Substitutions in a minibinder against an ABC transporter permease

The target is an ABC transporter permease from Alphaproteobacteria.

Target sequence: MAYPIEPDPALAAEFKKTPLGHHSPALQRLLRIFRTLPVAGKHALLRVDHQRRWVLVQFNGRKGEPLTIHRDHVFTDWNEAEWAVFKLRWKAYFGSDVPEALR

Starting binder sequence: QREKERKRESEELLAEALEMAEKSTDAAADRVADTAEHYYFLSTDKEARELIKRLIEIAKKRGNKRLLEELEKLFKMIQ

The two are predicted to dock like this:
């Protein structure tokens, strides 16, 4: 049985501030959990145009199957893209959205 | 059509993972591990294990302990 962690809004705020920067040990633990979420429907990013654009995708839950690509969710800012995926994974794991002030 | 898109997607992930691993930053460690996991779902087990082995060697060469830790966990997970 996995040790549960609380939906600490300070961790969401930390990630939003520096998605690609240094992360506290508590945030690192949360990100490891998010990385290991169930594959079926897991949100992620696919880099296109050689690091200029990222598109939101979801895994279909079967190895070797193409991604579901959300072509209307395109980012040109890497920090923004990472934040978008973090919010979706947060909701998938905790069952609630990140605090409204952070959205 | 599907197979061509899957192959293109996996090739982009492979390139991204290798490129980021050479940066040798702590922040890159989570991104590399996440990218390698994505590659695993778009590739064969053999291809994924080969990428992860390459990434582990890069992490060792660069002295990136955080990246090495995450890659070793990922390698065990996909066994």
């Amino acid at each position: 049985m996995a040790y549960p962690i609380e939906p600490d809004p300070a961790l969401a705020a930390e990630f939003k501030k520096t998605p690609l920067g240094h992360h506290s040990p508590a945030l690192q633990r949360l990100l490891r959990i998010f990385r290991t979420l169930p594959v079926a429907g897991k949100h992620a990013l696919l880099r296109v145009d050689h690091q200029r654009r990222w598109v939101l995708v979801q895994f279909n839950g079967r190895k070797g199957e193409p991604l579901t690509i959300h072509r209307d969710h395109v980012f040109t800012d890497w920090n923004e893209a990472e934040w978008a995926v973090f919010k979706l994974r947060w909701k998938a794991y905790f069952g609630s959205d990140v605090p409204e002030a952070l959205r | 059509q599907r197979e061509k898109e899957r192959k293109r997607e996996s090739e982009e992930l492979l390139a991204e993972a290798l490129e980021m691993a050479e940066k040798s930053t702590d922040a890159a460690a989570d991104r590399v591990a996440d990218t390698a996991e994505h590659y695993y779902f778009l590739s064969t087990d053999k291809e994924a294990r080969e990428l992860i082995k390459r990434l582990i060697e890069i992490a060792k060469k660069r002295g990136n302990k955080r990246l090495l830790e995450e890659l070793e966990k990922l390698f065990k997970m996909i066994q």

All structures here are modelled, so every effect on binding is a prediction rather than a measurement.

The first variant, Glu16Lys, scores below the starting design. In the binder's first helix, Glu16 lies against target Arg47, whereas with lysine the complex cannot be modelled reliably. Placing a positive charge beside an arginine is a likely cause. The starting sequence remains the working design.

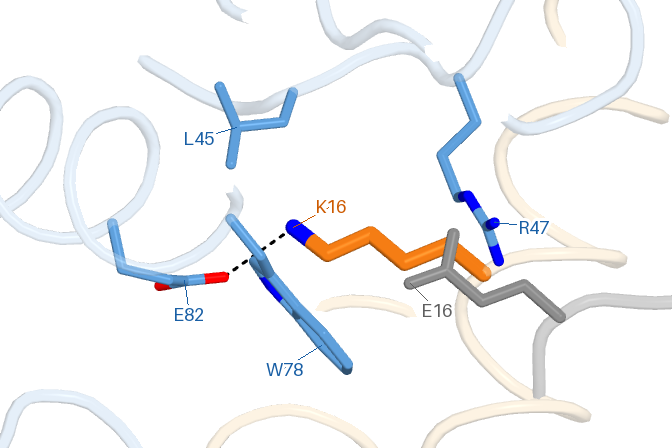
Glu16Lys near target Arg47 and Trp78, with the old side chain in gray, the new one in orange and target residues in blue. Throughout, dashed lines are the polar contacts of just the one model drawn; some don't hold up in repeat predictions, and the text doesn't count them.

Ala27Lys leaves the predicted outcome essentially unchanged. Ala27, in the loop between the binder's first two helices, rests on target Leu20 and Gly21, and lysine only grazes them. The long side chain seems to be tolerated without adding anything, so alanine stays.

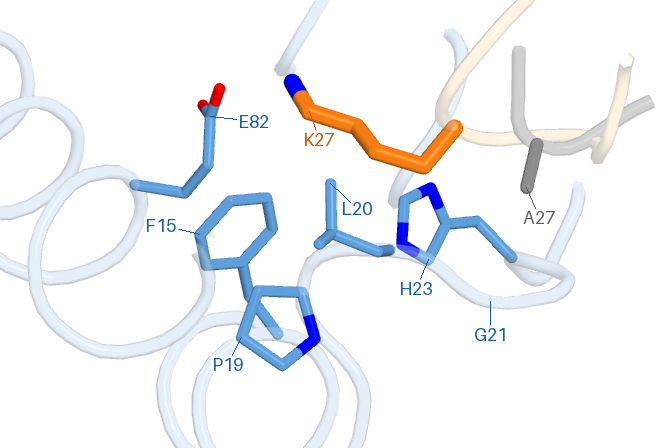
Ala27Lys with target Leu20, Gly21 and His23.

Ala27Gly gives a large predicted gain. Alanine's packing gives way to a hydrogen bond between the backbones of Gly27 and target Gly21. Nearby, binder Thr25 now hydrogen-bonds to the backbone of target Leu20 and touches Gly21 and His22. Glycine, small and flexible, probably lets the two loops fit more closely. This variant becomes the working design.

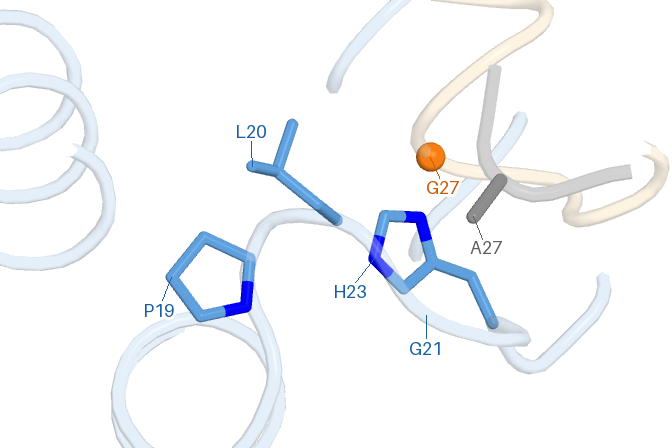
Ala27Gly with target Pro19, Leu20, Gly21 and His23.

Glu12Thr/Thr25His/Tyr40Glu scores far below the working design and is discarded. Beforehand, binder Glu12 forms a salt bridge with target Arg47, Thr25 meets the target's Leu20 loop, and Tyr40 lies against target Lys63. The variant disturbs three separate patches and yields no trustworthy binding pose, so the responsible substitution cannot be identified.

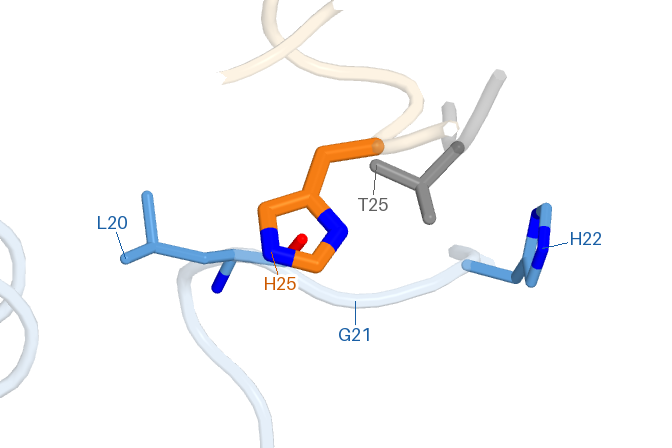
Thr25His with target Leu20, Gly21 and His22.

With Arg2Lys/Ser24Phe/Gly27Met, the modelled interface deteriorates. Lys2 keeps arginine's salt bridge to target Glu65, and Phe24 reaches target Trp78. Met27 rests on target Leu20 and Gly21, but glycine's backbone hydrogen bond and the contacts of binder Thr25 vanish. This fits a preference for glycine, although the other substitutions may contribute. None is kept.

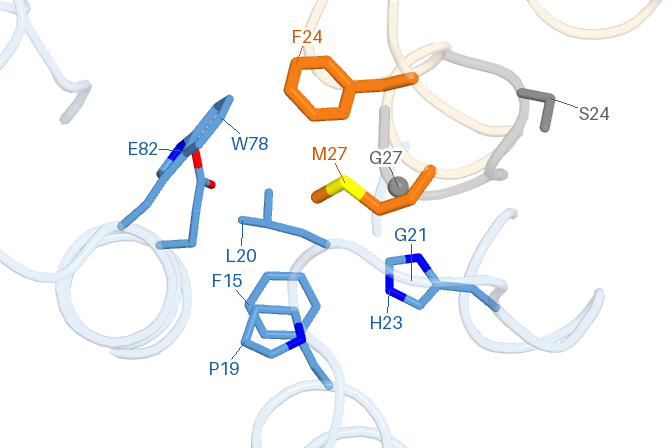
Gly27Met and Ser24Phe with target Leu20, Gly21 and Trp78.

The predicted effect of Glu9Gln is positive. Both side chains, on the first helix, contact target Leu46 and Leu67 and hydrogen-bond to the Leu67 backbone. Glutamine also reaches target Pro66, as do binder Glu5 and Arg6. A neutral amide may sit more comfortably than a charge on this nonpolar patch. Gln9 joins the working design.

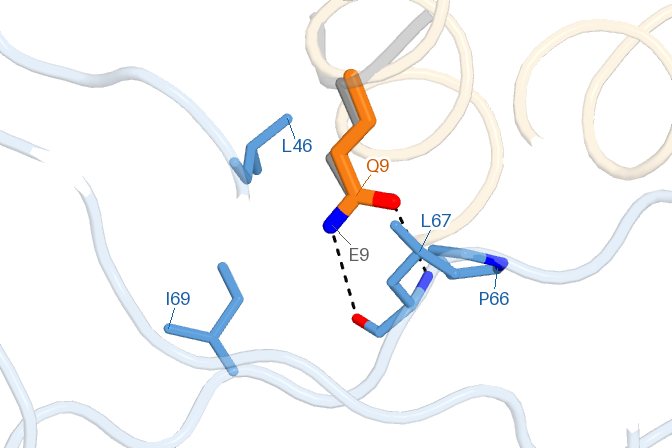
Glu9Gln with target Leu46, Pro66 and Leu67.

Leu13Phe scores level with the working design. One helical turn along, Leu13 touches target Leu46, and phenylalanine extends this contact to Leu67. Meanwhile, binder Thr25 and Asp26 lose contacts with target Leu20 and Gly21. The larger ring brings no net predicted benefit, and leucine is retained.

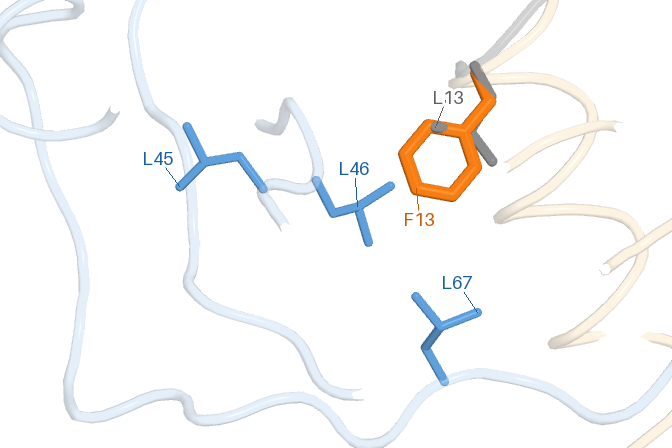
Leu13Phe with target Leu45, Leu46 and Leu67.

Glu5Ile/His38Gln/Glu70Ser underperforms in silico and is set aside. Ile5 still meets target Pro66, and Gln38 keeps histidine's contact with target Phe59 while adding a hydrogen bond to the backbone of target Leu45. In the fourth helix, however, Ser70 cannot replace glutamate's salt bridges to target Arg32 and Arg35. That is a plausible cause, though it is not tested alone.

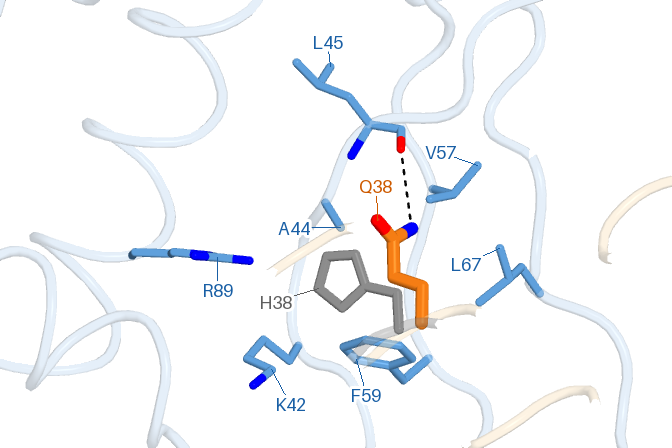
His38Gln with target Lys42, Leu45 and Phe59.

Phe41Ile has a neutral predicted effect. Phe41, in the second helix, covers target Val39, Phe59 and the stretch from Gly61 to Lys63. Isoleucine gives up that stretch but keeps Val39, Phe59 and a backbone hydrogen bond with target Gly64, suggesting that the ring's extra reach is dispensable. The working design is unchanged.

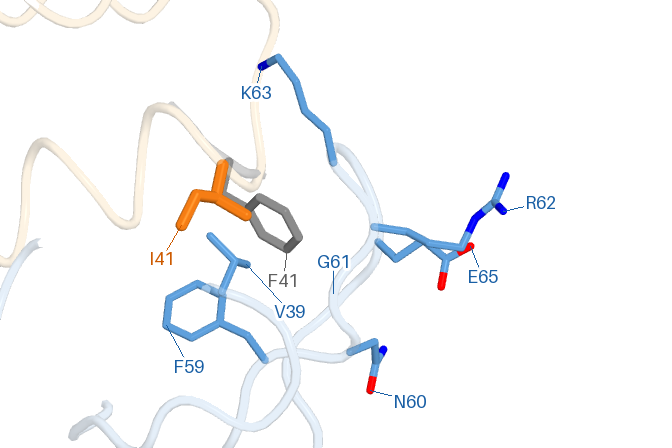
Phe41Ile with target Val39, Phe59 and Lys63.

Next comes Glu37Tyr/His38Asp/Phe41Ile, and the modelled interface improves. Glu37 only brushes target Arg35 and Lys42, whereas tyrosine settles against Arg35 and Thr36. Asp38 stays beside target Phe59 and adds a salt bridge to Lys42. Binder Asp30 gains hydrogen bonds with target His23 and Arg35, while Thr25 and Asp26 lose contacts. Since Phe41Ile is neutral alone, the other two substitutions are the likelier sources of the gain. All three are carried forward.

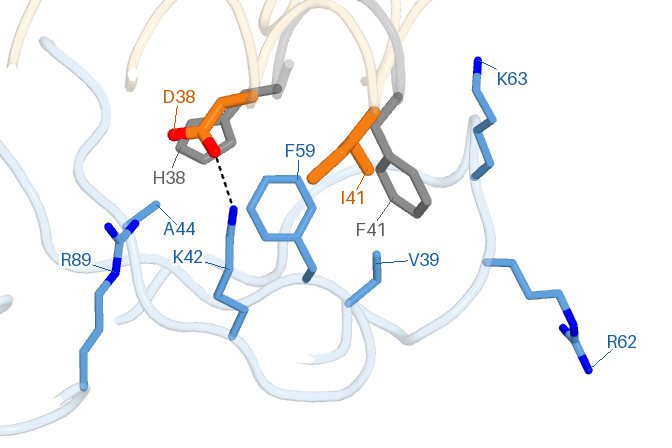
Phe41Ile and His38Asp with target Val39, Lys42 and Phe59.

Thr44His produces neither a predicted gain nor a loss. Thr44, in the loop after the second helix, hardly reaches target Lys63, and histidine finds no lasting partner. The position appears peripheral, and threonine stays.

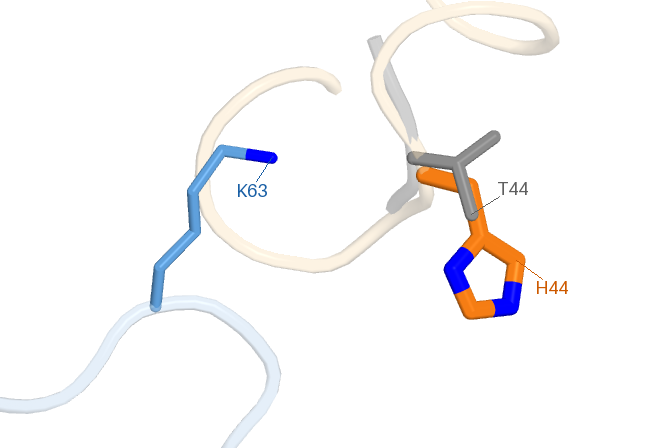
Thr44His with target Lys63.

Gln9Thr performs on a par with the working design in silico. Threonine keeps the contacts with target Leu46 and Leu67 but loses Pro66 and the hydrogen bond to the Leu67 backbone. Those two interactions therefore seem optional. Glutamine's earlier advantage may owe more to removing a charge, as threonine also does. Gln9 is retained.

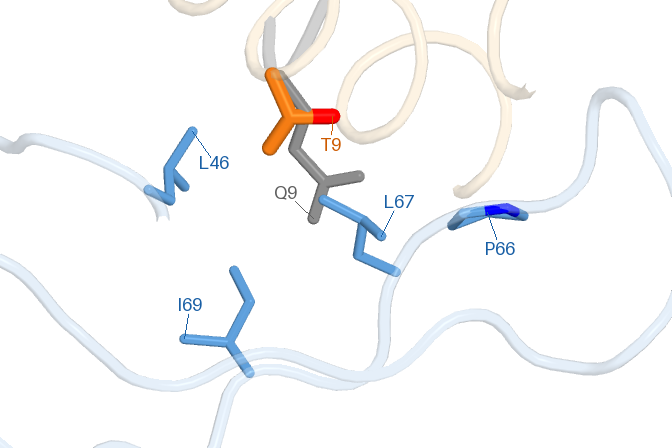
Gln9Thr with target Leu46, Pro66 and Leu67.

Tyr37Glu, which restores the starting residue, brings a predicted loss. Glutamate makes only glancing contact where tyrosine lies on target Arg35 and Thr36. Binder Asp30 and Asp34 also lose their bonds to Arg35, and binder Met77 leaves Thr36. This single reversal shows that tyrosine contributes in the model, perhaps because its ring holds the arginine in place for neighbouring acids. Tyr37 stays.

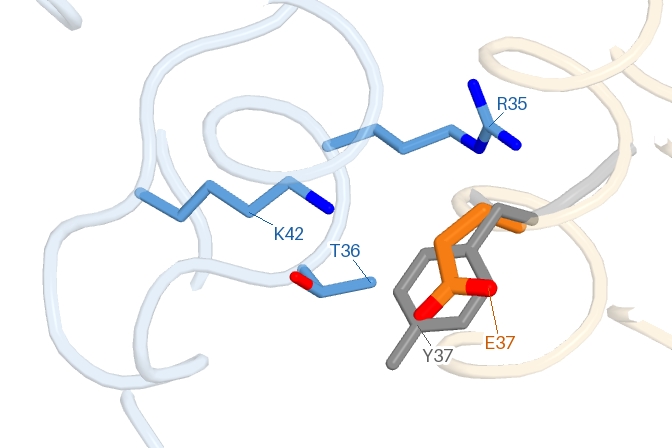
Tyr37Glu with target Arg35, Thr36 and Lys42.

For Glu5Met, the predicted effect is negligible. Both residues touch target Pro66 from near the start of the first helix, so a more hydrophobic side chain apparently has little to add. Glu5 remains.

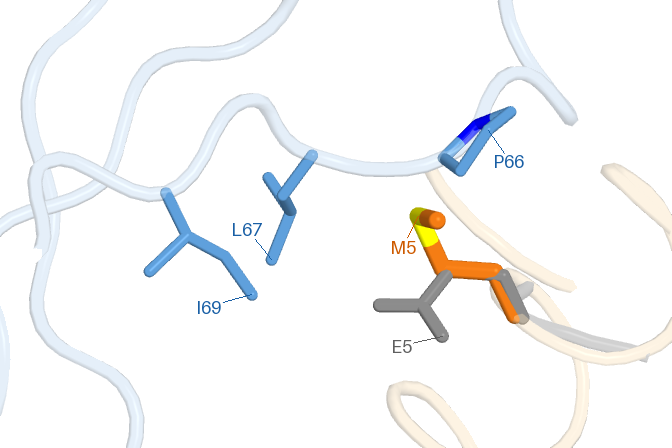
Glu5Met with target Pro66, Leu67 and Ile69.

Glu12Met/Ala15Glu/Asp26Ser scores about the same as the working design and is not adopted. Met12 gives up the salt bridge to target Arg47, keeps Leu46 and reaches Val48. Neither Glu15 nor Ser26 holds a stable target contact. Nonpolar packing may offset the lost ion pair, though the combination leaves this uncertain.

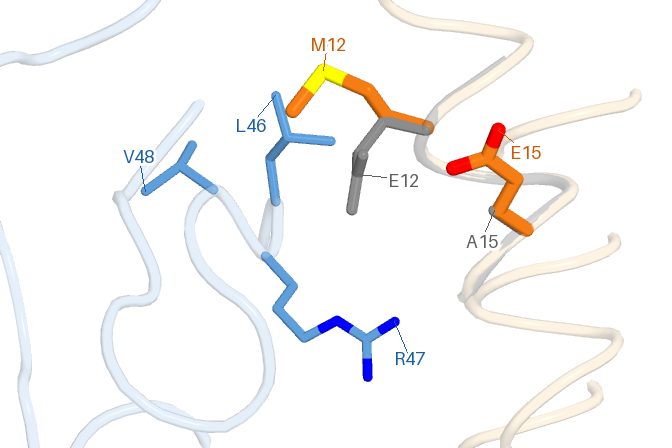
Glu12Met and Ala15Glu with target Leu46, Arg47 and Val48.

Leu13Ile makes no appreciable difference to the prediction. Isoleucine meets target Leu46 just as leucine does. Elsewhere, binder Asp38 loses its salt bridge to target Lys42, which suggests that this pair is not essential. Leucine is kept.

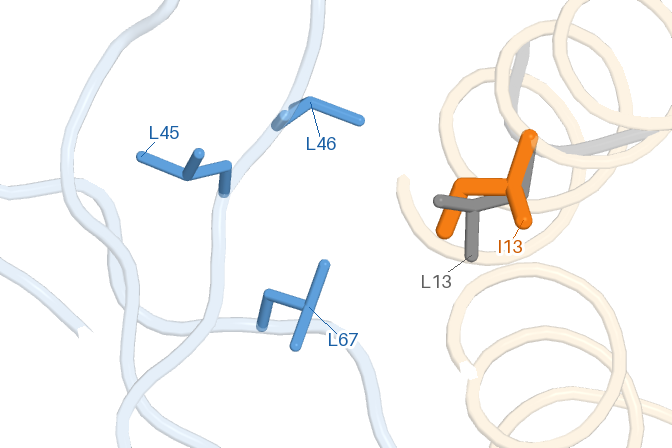
Leu13Ile with target Leu45, Leu46 and Leu67.

The predicted effect of Arg2Glu/Ala15Pro/Ile41Leu is negative. Leu41 preserves isoleucine's contacts, but Glu2 replaces the salt bridge to target Glu65 with a like charge. Pro15 introduces a helix breaker into the first helix, and binder Glu12 loses its hold on target Arg47. Either the charge reversal or the proline could be responsible, and the variant is dropped.

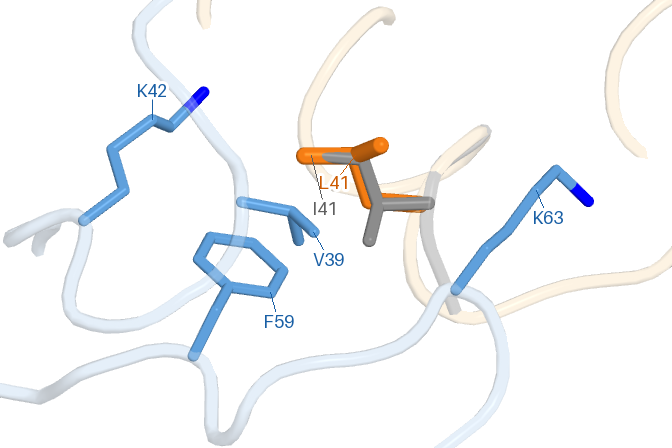
Ile41Leu with target Val39, Phe59 and Lys63.

Arg6Phe/Gln9Met/Met20Tyr scores below the working design, which is retained. Phe6 adds target Glu65 to arginine's contacts with Gly64 and Pro66, while binder Arg2 loses its salt bridge to Glu65. Met9 trades Pro66 and the Leu67 hydrogen bond for target Ile69, and Tyr20 touches target Trp78 as methionine does. Since threonine at position 9 sheds the same interactions harmlessly, reduced charge pairing around Glu65 is a likelier, though untested, explanation.

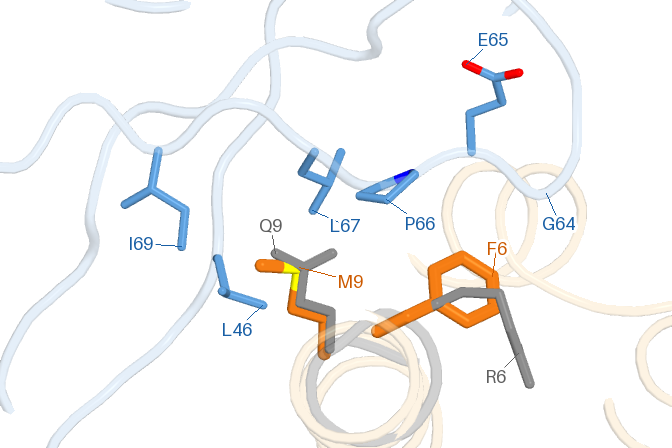
Gln9Met and Arg6Phe with target Glu65, Pro66, Leu67 and Ile69.

The best design overall is Glu9Gln/Ala27Gly/Glu37Tyr/His38Asp/Phe41Ile. It scores far above the starting design, and its interface is modelled with confidence.

Final binder sequence: QREKERKRQSEELLAEALEMAEKSTDGAADRVADTAYDYYILSTDKEARELIKRLIEIAKKRGNKRLLEELEKLFKMIQ

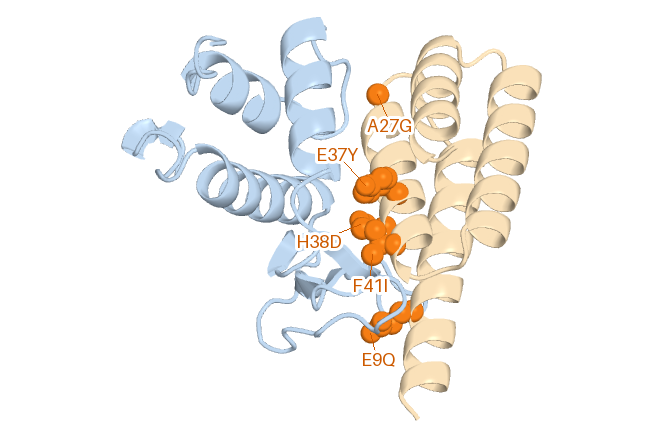
The final complex, with the target in pale blue, the binder in pale orange and side chains that differ from the start as orange spheres.

For this target, the predictions favor a binder that offers acids to its many basic residues and fits closely against the nonpolar patches between them. Binder Glu12, Glu16 and Glu19 surround target Arg47, while Asp34, Asp38, Asp45 and Glu70 pair with target Arg35, Arg89, Lys42, Lys63 and Arg32. Of these acids, Glu16 has the most direct support, and some individual salt bridges appear expendable. Binder Arg2 and Arg31 answer target Glu65 and Glu82.

The clearest predicted preferences are glycine at binder position 27, beside target Gly21, and tyrosine at 37, against target Arg35 and Thr36. Position 9 favors an uncharged polar residue, glutamine or threonine, over target Leu46 and Leu67. Positions 13 and 41 accept either aliphatic or aromatic hydrophobic side chains, and positions 5 and 44 are tolerant of the single substitutions tried.

The predictions argue against lysine at binder position 16, a side chain at 27 and glutamate at 9 or 37. More tentatively, since the evidence comes from combined substitutions, they also disfavor proline within the first helix and the loss of the charges at positions 2 and 70.